Client: The target is a DUF4365 domain-containing protein from Cyanophyceae, possibly just one domain of it: MDSNIQKEEFSYAYIYAIAATTGCAVQRTTTPLDRLGVDLIITGINNQDIIDFPLLYVQVKCTSRQVLTANSLRYPLSVKNYEELRIRDRYPPLILIVVIVPDQVNDWLNQSEAELCLKRCAYWISLAGKAPTQNQETIIVYIPRENIFTANVLKTMMQRITAGERL

My starting design is an antibody Fv, numbered sequentially along each chain: VH: EVQLVESGGGLVKPGGSLRLSCAASGYTLGVFEIHWVRQAPGKGLEWIGYINADEDLLHYNEKFKTRFTISVDKAKNSAYLQMNSLRAEDTAVYYCTREEYHNPKFDYWGQGTLVTVSS VL: DIQMTQSPSSLSASVGDRVTITCRASEDVLNFLAWYQQKPGKVPKLLIYDAKKLQTGVPSRFSGTGSGTDYTLTISSLQPEDVATYFCQQGLLFPETFGQGTKLEIK

This is the structural model for those sequences.
């Protein structure tokens, strides 16, 4: 398996694990959504309103590069993905998640009978409404380090989507 | 016109301290990062770190993190490099330069200020 | 840290010659690659950014090519005022890093 494809598959597993603990369903997209920069669809299950499930679109990146700074991730994003992510009035909303993994595949998982640890951390951002760029191929985006993608964060996102609020 | 002017260099003994200043004019500190870069005599360029006043972004090359501090004073449109516990190998010309957030390039450089660390 | 290695470390060429200087990064820098000119006793001056884009006010004889880990600065017709040391720089990851420099002289 190509190492970039392996990172991609692991990052989906990372997000699945988090979403599963929140009662959200997760689907991988097919064409044409894939072509629009949507890698995953996360659906919130609402026991009180089965028909009106909140939807979250996710674009996923995985990197072993040293993108962390003191306060943010400094992440190089293609201009194509930036333009997809910055659309202001998209419904369902589309966010970027960056999953950071160690350099060596053997360090991505740490397992014992007591626990399975998926290394290292996922960070999220909404670029909705951000300004266009003059860059031709790649743009640096800054993701706050406080934006850790957790089960509680996902629950809050689903509540905001249900309320018609921006993320 | 955009200008960056460094000051505060000079001769200092090992173990001493200096504070370098970078006065910016022709633009307001904000969307651009201020970086410090040094060049030892006859050597190449070495990145020290940066600060962005608008978003409070700050990062150091690990080599300098324990001895050097970068700060900004928005009222004076100026950035600073505080250097402590100076050593002979810190002898260099120190430049401030600016970089755009989204598309890294050092488009304007100050004239540099010489720091000499000698007994 | 991303290491930047320039080649050659020095070179001599005649006025009118095509000059090429190469820069190799230890990992892909995604075209976040800049070239600087430093004339003797002067401060660095930006020539090329985004691997290929010419900075405003820089003569068109300067050009940049490359991608991934391998980048090249070309001077299509060397002029006497081009005597300088040339540096490449990656801006993708912190610490930002520079090549060791290429000293260019006229024969």
């Amino acid at each position: 398996m190509d190492s970039n494809i392996q990172k991609e598959e692991f990052s989906y597993a990372y997000i699945y694990a988090i979403a599963a603990t929140t009662g959200c369903a997760v689907q991988r997209t097919t064409t044409p959504l894939d072509r629009l920069g949507v890698d995953l669809i996360i659906t919130g299950i609402n026991n009180q309103d089965i028909i009106d499930f909140p939807l979250l679109y996710v674009q996923v990146k995985c990197t072993s590069r040293q993108v962390l700074t003191a306060n943010s991730l400094r992440y190089p994003l293609s201009v194509k993905n930036y333009e997809e992510l910055r659309i202001r009035d998209r419904y369902p909303p589309l966010i970027l998640i960056v999953v950071i993994v160690p350099d060596q595949v053997n360090d991505w998982l740490n397992q014992s009978e007591a626990e399975l640890c998926l290394k290292r951390c996922a960070y999220w951002i909404s670029l909705a409404g951000k300004a266009p760029t003059q860059n031709q191929e790649t743009i640096i985006v800054y993701i706050p380090r406080e934006n850790i993608f957790t089960a509680n964060v996902l629950k809050t996102m689903m509540q905001r989507i249900t309320a018609g609020e921006r993320l | 016109e955009v200008q960056l002017v460094e000051s505060g260099g000079g001769l200092v003994k090992p173990g001493g301290s200096l504070r370098l200043s970078c006065a910016a004019s022709g633009y307001t500190l904000g969307v651009f990062e201020i970086h410090w870069v040094r060049q030892a005599p006859g050597k190449g360029l070495e990145w020290i770190g940066y600060i962005n006043a608008d978003e409070d972004l700050l990062h150091y090359n690990e080599k300098f993190k324990t001895r050097f501090t970068i700060s900004v004073d928005k009222a004076k449109n100026s950035a600073y490099l505080q250097m402590n516990s100076l050593r002979a190998e810190d002898t260099a010309v120190y430049y401030c330069t600016r970089e755009e957030y989204h598309n890294p390039k050092f488009d304007y450089w100050g004239q540099g200020t010489l720091v000499t660390v000698s007994s | 840290d991303i290491q930047m290695t320039q080649s050659p470390s020095s070179l001599s060429a005649s006025v009118g010659d095509r000059v090429t200087i190469t820069c190799r990064a230890s990992e892909d820098v995604l075209n976040f690659l800049a070239w600087y000119q430093q004339k003797p006793g002067k401060v660095p001056k930006l020539l090329i950014y985004d691997a290929k884009k010419l900075q405003t006010g820089v003569p068109s004889r300067f050009s940049g090519t490359g991608s991934g880990t391998d980048y090249t600065l070309t001077i299509s017709s060397l002029q006497p005022e081009d005597v300088a040391t040339y540096f490449c720089q990656q801006g993708l990851l912190f610490p930002e890093t520079f090549g060791q420099g290429t000293k260019l002289e006229i024969k």

How does it sit on the target?

Consultant: It has no reliably predicted position. Every structure and outcome we discuss is computed, not measured. Each step is compared with the template, meaning the best design so far. Heavy and light residues belong to the antibody.

Client: Assess whether heavy L58→R with heavy Y101→D damages binding.

Consultant: It does; predicted binding suffers. These mutations put charges in place of a leucine in CDR-H2 and an aromatic ring in CDR-H3. Neither design settles into a trustworthy pose, so contacts cannot explain the drop. The template stays.

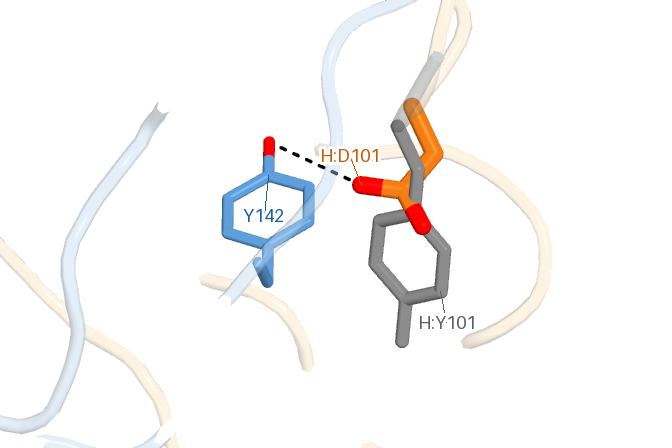
Heavy Y101→D near target Y142, with the old side chain gray, the new one orange and target residues blue. Only one of the repeated predictions is pictured each time, with dashes for its possible hydrogen bonds; the text follows the consensus of the predictions, so the two can differ.

Client: If heavy H102→Q were made, would you call the result a stronger or weaker binder?

Consultant: Much stronger, as predicted, and it becomes the template. A well-defined pose now appears. In CDR-H3, heavy Q102 lies against target I139 and I140, and its backbone hydrogen-bonds to target N135 and to the backbone of I140. Its side chain adds another hydrogen bond to the I140 backbone. Glutamine's flexible amide probably reaches the edge of this strand in a way histidine's ring cannot.

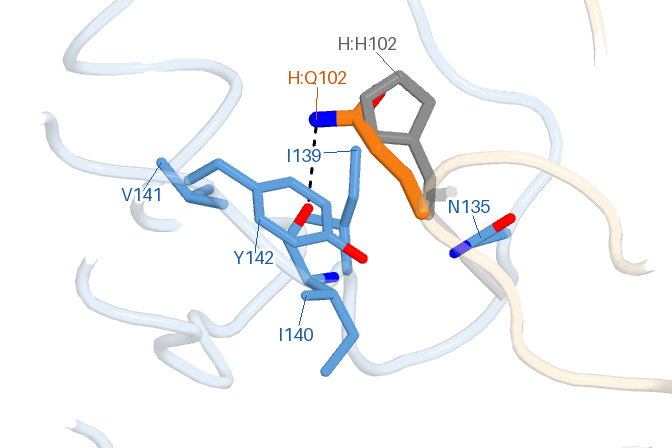
Heavy H102→Q with target N135, I139, I140, V141 and Y142.

Client: Say whether light G91→V raises binding.

Consultant: It doesn't; it lowers predicted binding sharply, so we keep glycine. This CDR-L3 position makes a backbone hydrogen bond to target R74 either way, and light E96 even gains a salt bridge to R74. The contacts don't account for the loss, though the loop may need glycine's small size or backbone freedom.

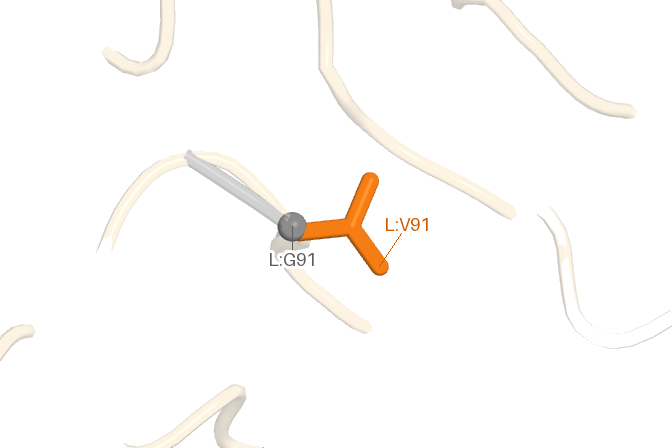
Light G91→V, with no target residue near enough to be drawn.

Client: Does heavy Y101→W with heavy N103→T damage binding?

Consultant: It does, badly, in the model. In the template these two flank heavy Q102, with Y101 resting on target Y142 and N103 on target N135. After the change, no dependable pose remains. A larger ring or a branched threonine might disturb CDR-H3, but I cannot separate their effects. Neither is kept.

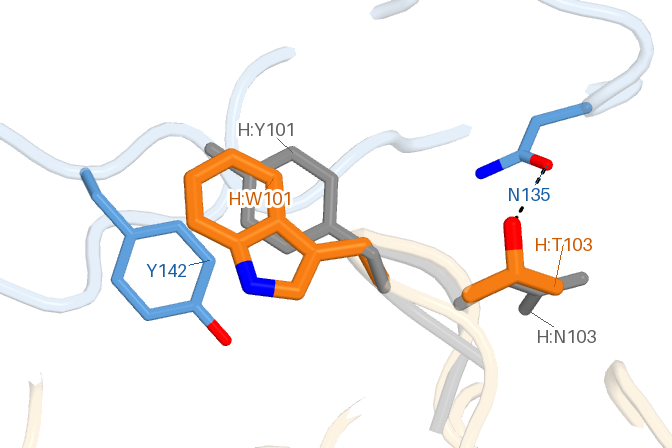
Heavy Y101→W and N103→T with target N135 and Y142.

Client: Would light N31→R with light K53→R make a stronger or weaker binder?

Consultant: Neither; predicted binding is comparable to before. In CDR-L1, light N31 only grazes target E137, whereas arginine forms a salt bridge with it. In CDR-L2, lysine and arginine both lean on target Q136. An exposed salt bridge may barely repay the cost of displacing water. The template is unchanged.

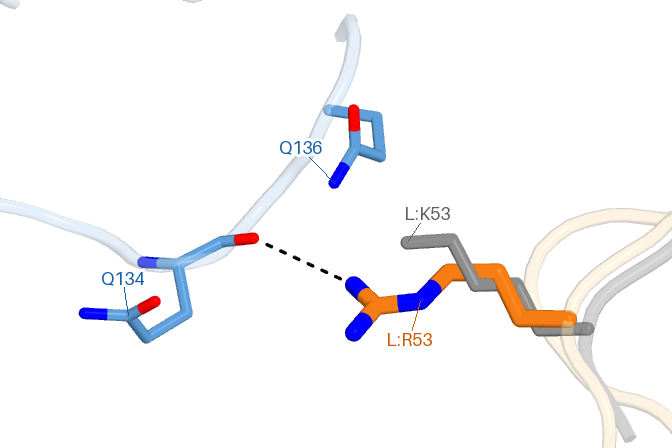
Light K53→R with target Q134 and Q136.

Client: Say whether heavy L57→E with light L30→G raises binding.

Consultant: It doesn't; computed binding falls steeply. Heavy L57 in CDR-H2 packs against target Y142, while glutamate instead hydrogen-bonds to target T69. Light L30 in CDR-L1 covers target R65 and P76, while glycine merely brushes target T138. New hydrogen bonds from heavy N103 to target N135 and from the light D28 backbone to R65 apparently cannot make up for the lost packing. Both leucines stay.

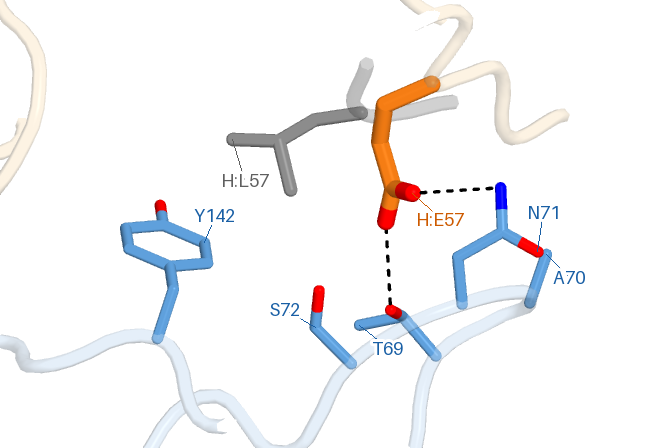
Heavy L57→E with target T69, A70, N71, S72 and Y142.

Client: Assess whether heavy Q102→V damages binding.

Consultant: It does; predicted binding suffers greatly, and the pose becomes uncertain. Valine could in principle suit the target's two isoleucines, but it is short and has no amide to bond with the I140 backbone. This lone mutation shows how much the model depends on the glutamine, which we retain.

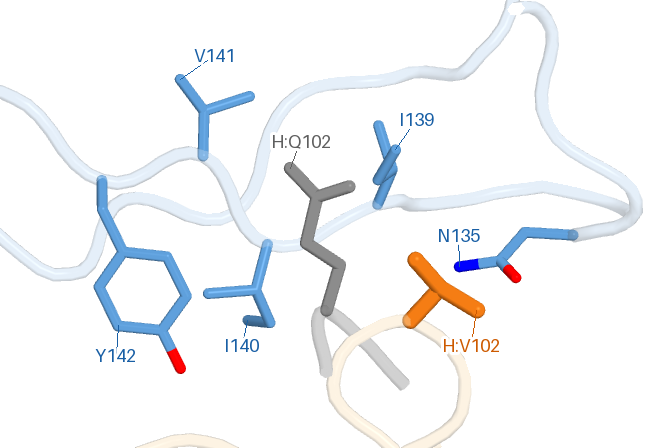
Heavy Q102→V laid onto the earlier design's pose, with target N135, I139, I140, V141 and Y142.

Client: If heavy H59→L and heavy Q102→M were made, would the binder be stronger or weaker?

Consultant: Far weaker, by prediction, so both are dropped. Heavy H59 in CDR-H2 sits against target T69 and hydrogen-bonds to the backbone of target A70. Leucine cannot make that bond, and methionine has roughly glutamine's reach without its amide. The variant has no settled pose. That fits a need for polar groups here, though either mutation could be responsible.

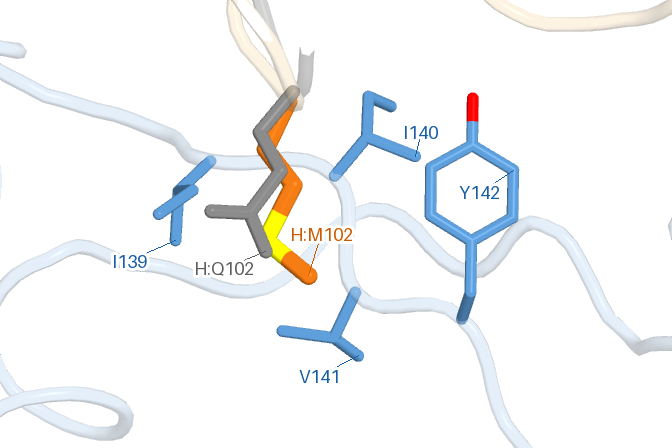
Heavy Q102→M with target I139, I140, V141 and Y142.

Client: Does heavy D56→N with light F32→L raise binding?

Consultant: It does in the prediction, and this is the new template. Heavy D56 in CDR-H2 hardly meets target N71, while the neutral asparagine makes a backbone hydrogen bond to it. In CDR-L1, leucine keeps phenylalanine's packing against target T138 and I140. The light L30 backbone gains a hydrogen bond to T138, and heavy H59 loses its bond to target A70. The loops may seat better, but the credit belongs to the pair.

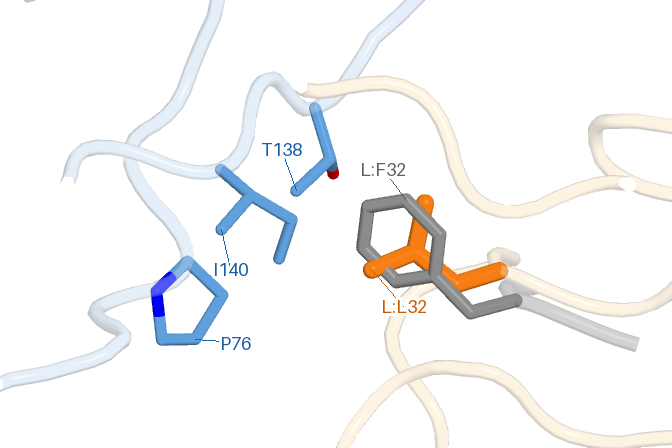
Light F32→L with target P76, T138 and I140.

Client: Assess whether heavy E33→W with heavy N103→E damages binding.

Consultant: It does; modelled binding suffers severely. In the template, heavy E33 in CDR-H1 hydrogen-bonds to target Y142, and heavy N103 both touches and hydrogen-bonds to target N135. The variant cannot be placed with confidence. Tryptophan replaces a carboxylate with a bulky ring, and glutamate brings negative charge beside heavy Q102. Either might upset the fit, and the template stands.

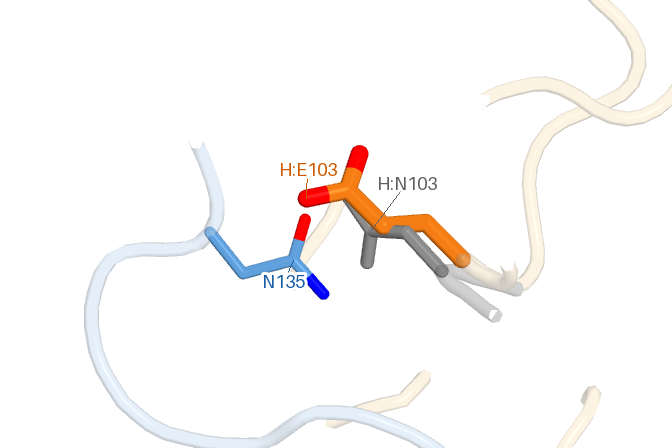
Heavy N103→E with target N135.

Client: With heavy L58→F and light K53→Y, would you call it stronger or weaker?

Consultant: Stronger, as computed, and both carry forward. Heavy L58 scarcely reaches target A70, whereas phenylalanine lies against A70 and N71. Light K53 only skims target Q136 in the template, while tyrosine packs against it and hydrogen-bonds to target E137. The rings plausibly cover these loops better, though neither is tried alone.

Other contacts shift too. Heavy H59 regains its bond to A70, and light L30 and L93 pick up packing on target R65 and V67, respectively. Light L30 and N31 lose hydrogen bonds to target T138 and E137, and light L32 leaves target I140.

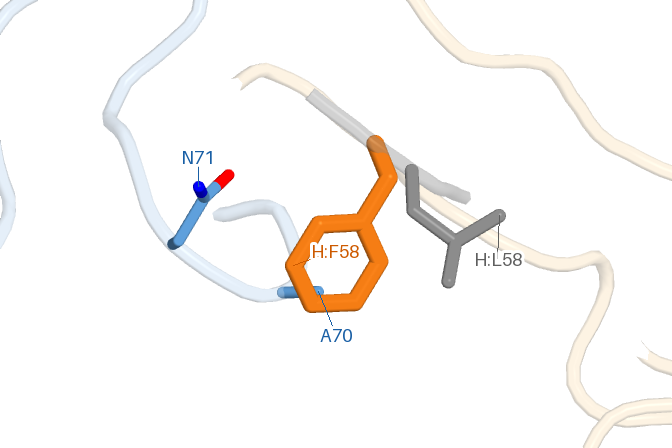
Heavy L58→F with target A70 and N71.

Client: Say whether heavy N103→R raises binding.

Consultant: It doesn't; predicted binding is essentially flat. Arginine keeps asparagine's packing on target N135 and adds hydrogen bonds to N135 and the backbone of target Q134. Pinning down such a flexible side chain may cost about what those bonds return. The template keeps asparagine.

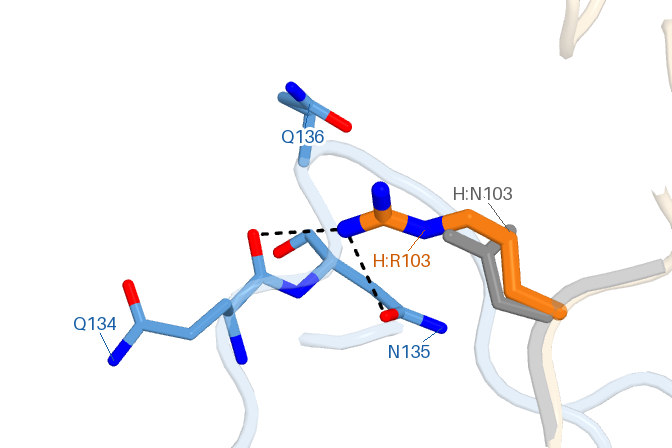
Heavy N103→R with target Q134, N135 and Q136.

Client: Is heavy H59→Y with light E96→W damaging to binding?

Consultant: It is; predicted binding drops a long way. Tyrosine still rests on target T69 but lacks histidine's hydrogen bond to target A70. In CDR-L3, light E96 has little contact with target R74, while tryptophan packs against it, at the price of a negative charge near that arginine. Light Y53 gains packing on target E137, but light L30 comes off target P76. The extra bulk may displace the loops. We keep neither mutation.

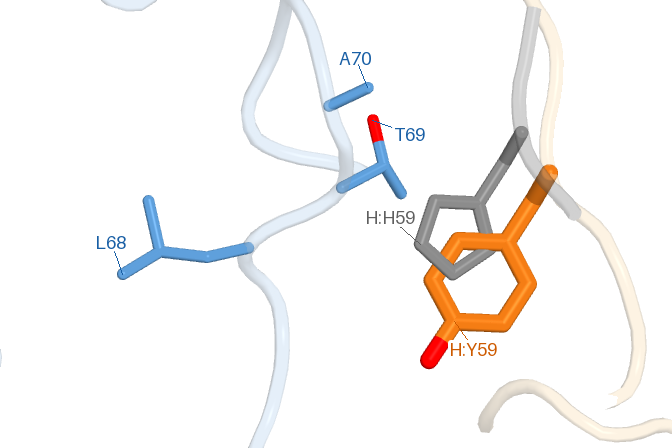
Heavy H59→Y with target L68, T69 and A70.

Client: Would heavy E100→F with light L32→G give a stronger or weaker binder?

Consultant: Much weaker in the model, so the template holds. Heavy position 100 in CDR-H3 only brushes target N135 with either side chain, while glycine gives up light L32's packing on target T138. Heavy E33 loses its bond to target Y142, and heavy F58 and H59 lose packing on target N71 and T69. Light E27 gains a salt bridge and light D28 a backbone bond, both to target R65, and the heavy Y101 backbone bonds to Y142. This suggests the interface shifts into a poorer fit.

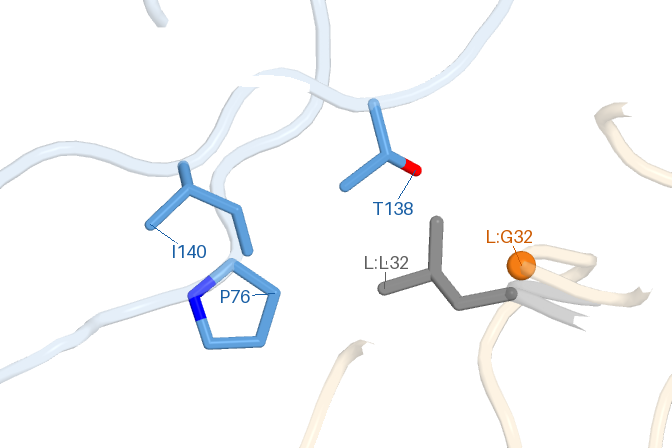
Light L32→G with target P76, T138 and I140.

Client: Which design comes out best overall?

Consultant: The one carrying heavy D56→N, L58→F and H102→Q with light F32→L and K53→Y. Its predicted binding is far better than the start's, and its modelled interface is confident: VH: EVQLVESGGGLVKPGGSLRLSCAASGYTLGVFEIHWVRQAPGKGLEWIGYINADENLFHYNEKFKTRFTISVDKAKNSAYLQMNSLRAEDTAVYYCTREEYQNPKFDYWGQGTLVTVSS VL: DIQMTQSPSSLSASVGDRVTITCRASEDVLNLLAWYQQKPGKVPKLLIYDAKYLQTGVPSRFSGTGSGTDYTLTISSLQPEDVATYFCQQGLLFPETFGQGTKLEIK

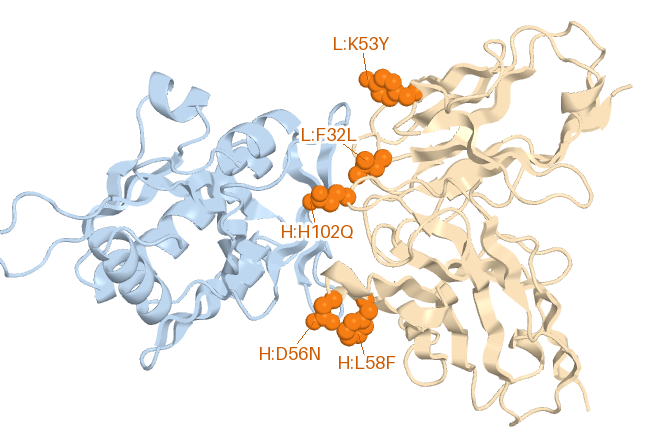
The whole final complex, with the target pale blue, the binder pale orange and side chains that differ from the start as orange spheres.

Client: So what does this target want from a binder?

Consultant: Above all, the predictions favor glutamine at heavy 102, bonding to the target strand at I140. Around it, heavy P104 packs on I140, N103 meets target N135, and Y101, L57 and the hydrogen-bonding E33 gather around target Y142. Along target T69 to N71, they favor neutral N56, aromatic F58 and hydrogen-bonding H59 on the heavy chain.

On the light chain, they favor leucines at 30 and 32 against target R65, P76 and T138, with Y53 and positively charged K52 at target Q136 and E137. Light G91 and L92 offer backbone bonds to target R74, while light L93 and F94 pack across target R65, V67, T69 and R74.

They argue against replacing heavy Q102 or light G91 with valine. With less certainty, since those mutations come in pairs, they also disfavor stripping away the packing leucines, replacing heavy H59, or putting tryptophan at heavy 33, heavy 101 or light 96. Extra polar contacts from arginines at the edge bring no clear predicted gain.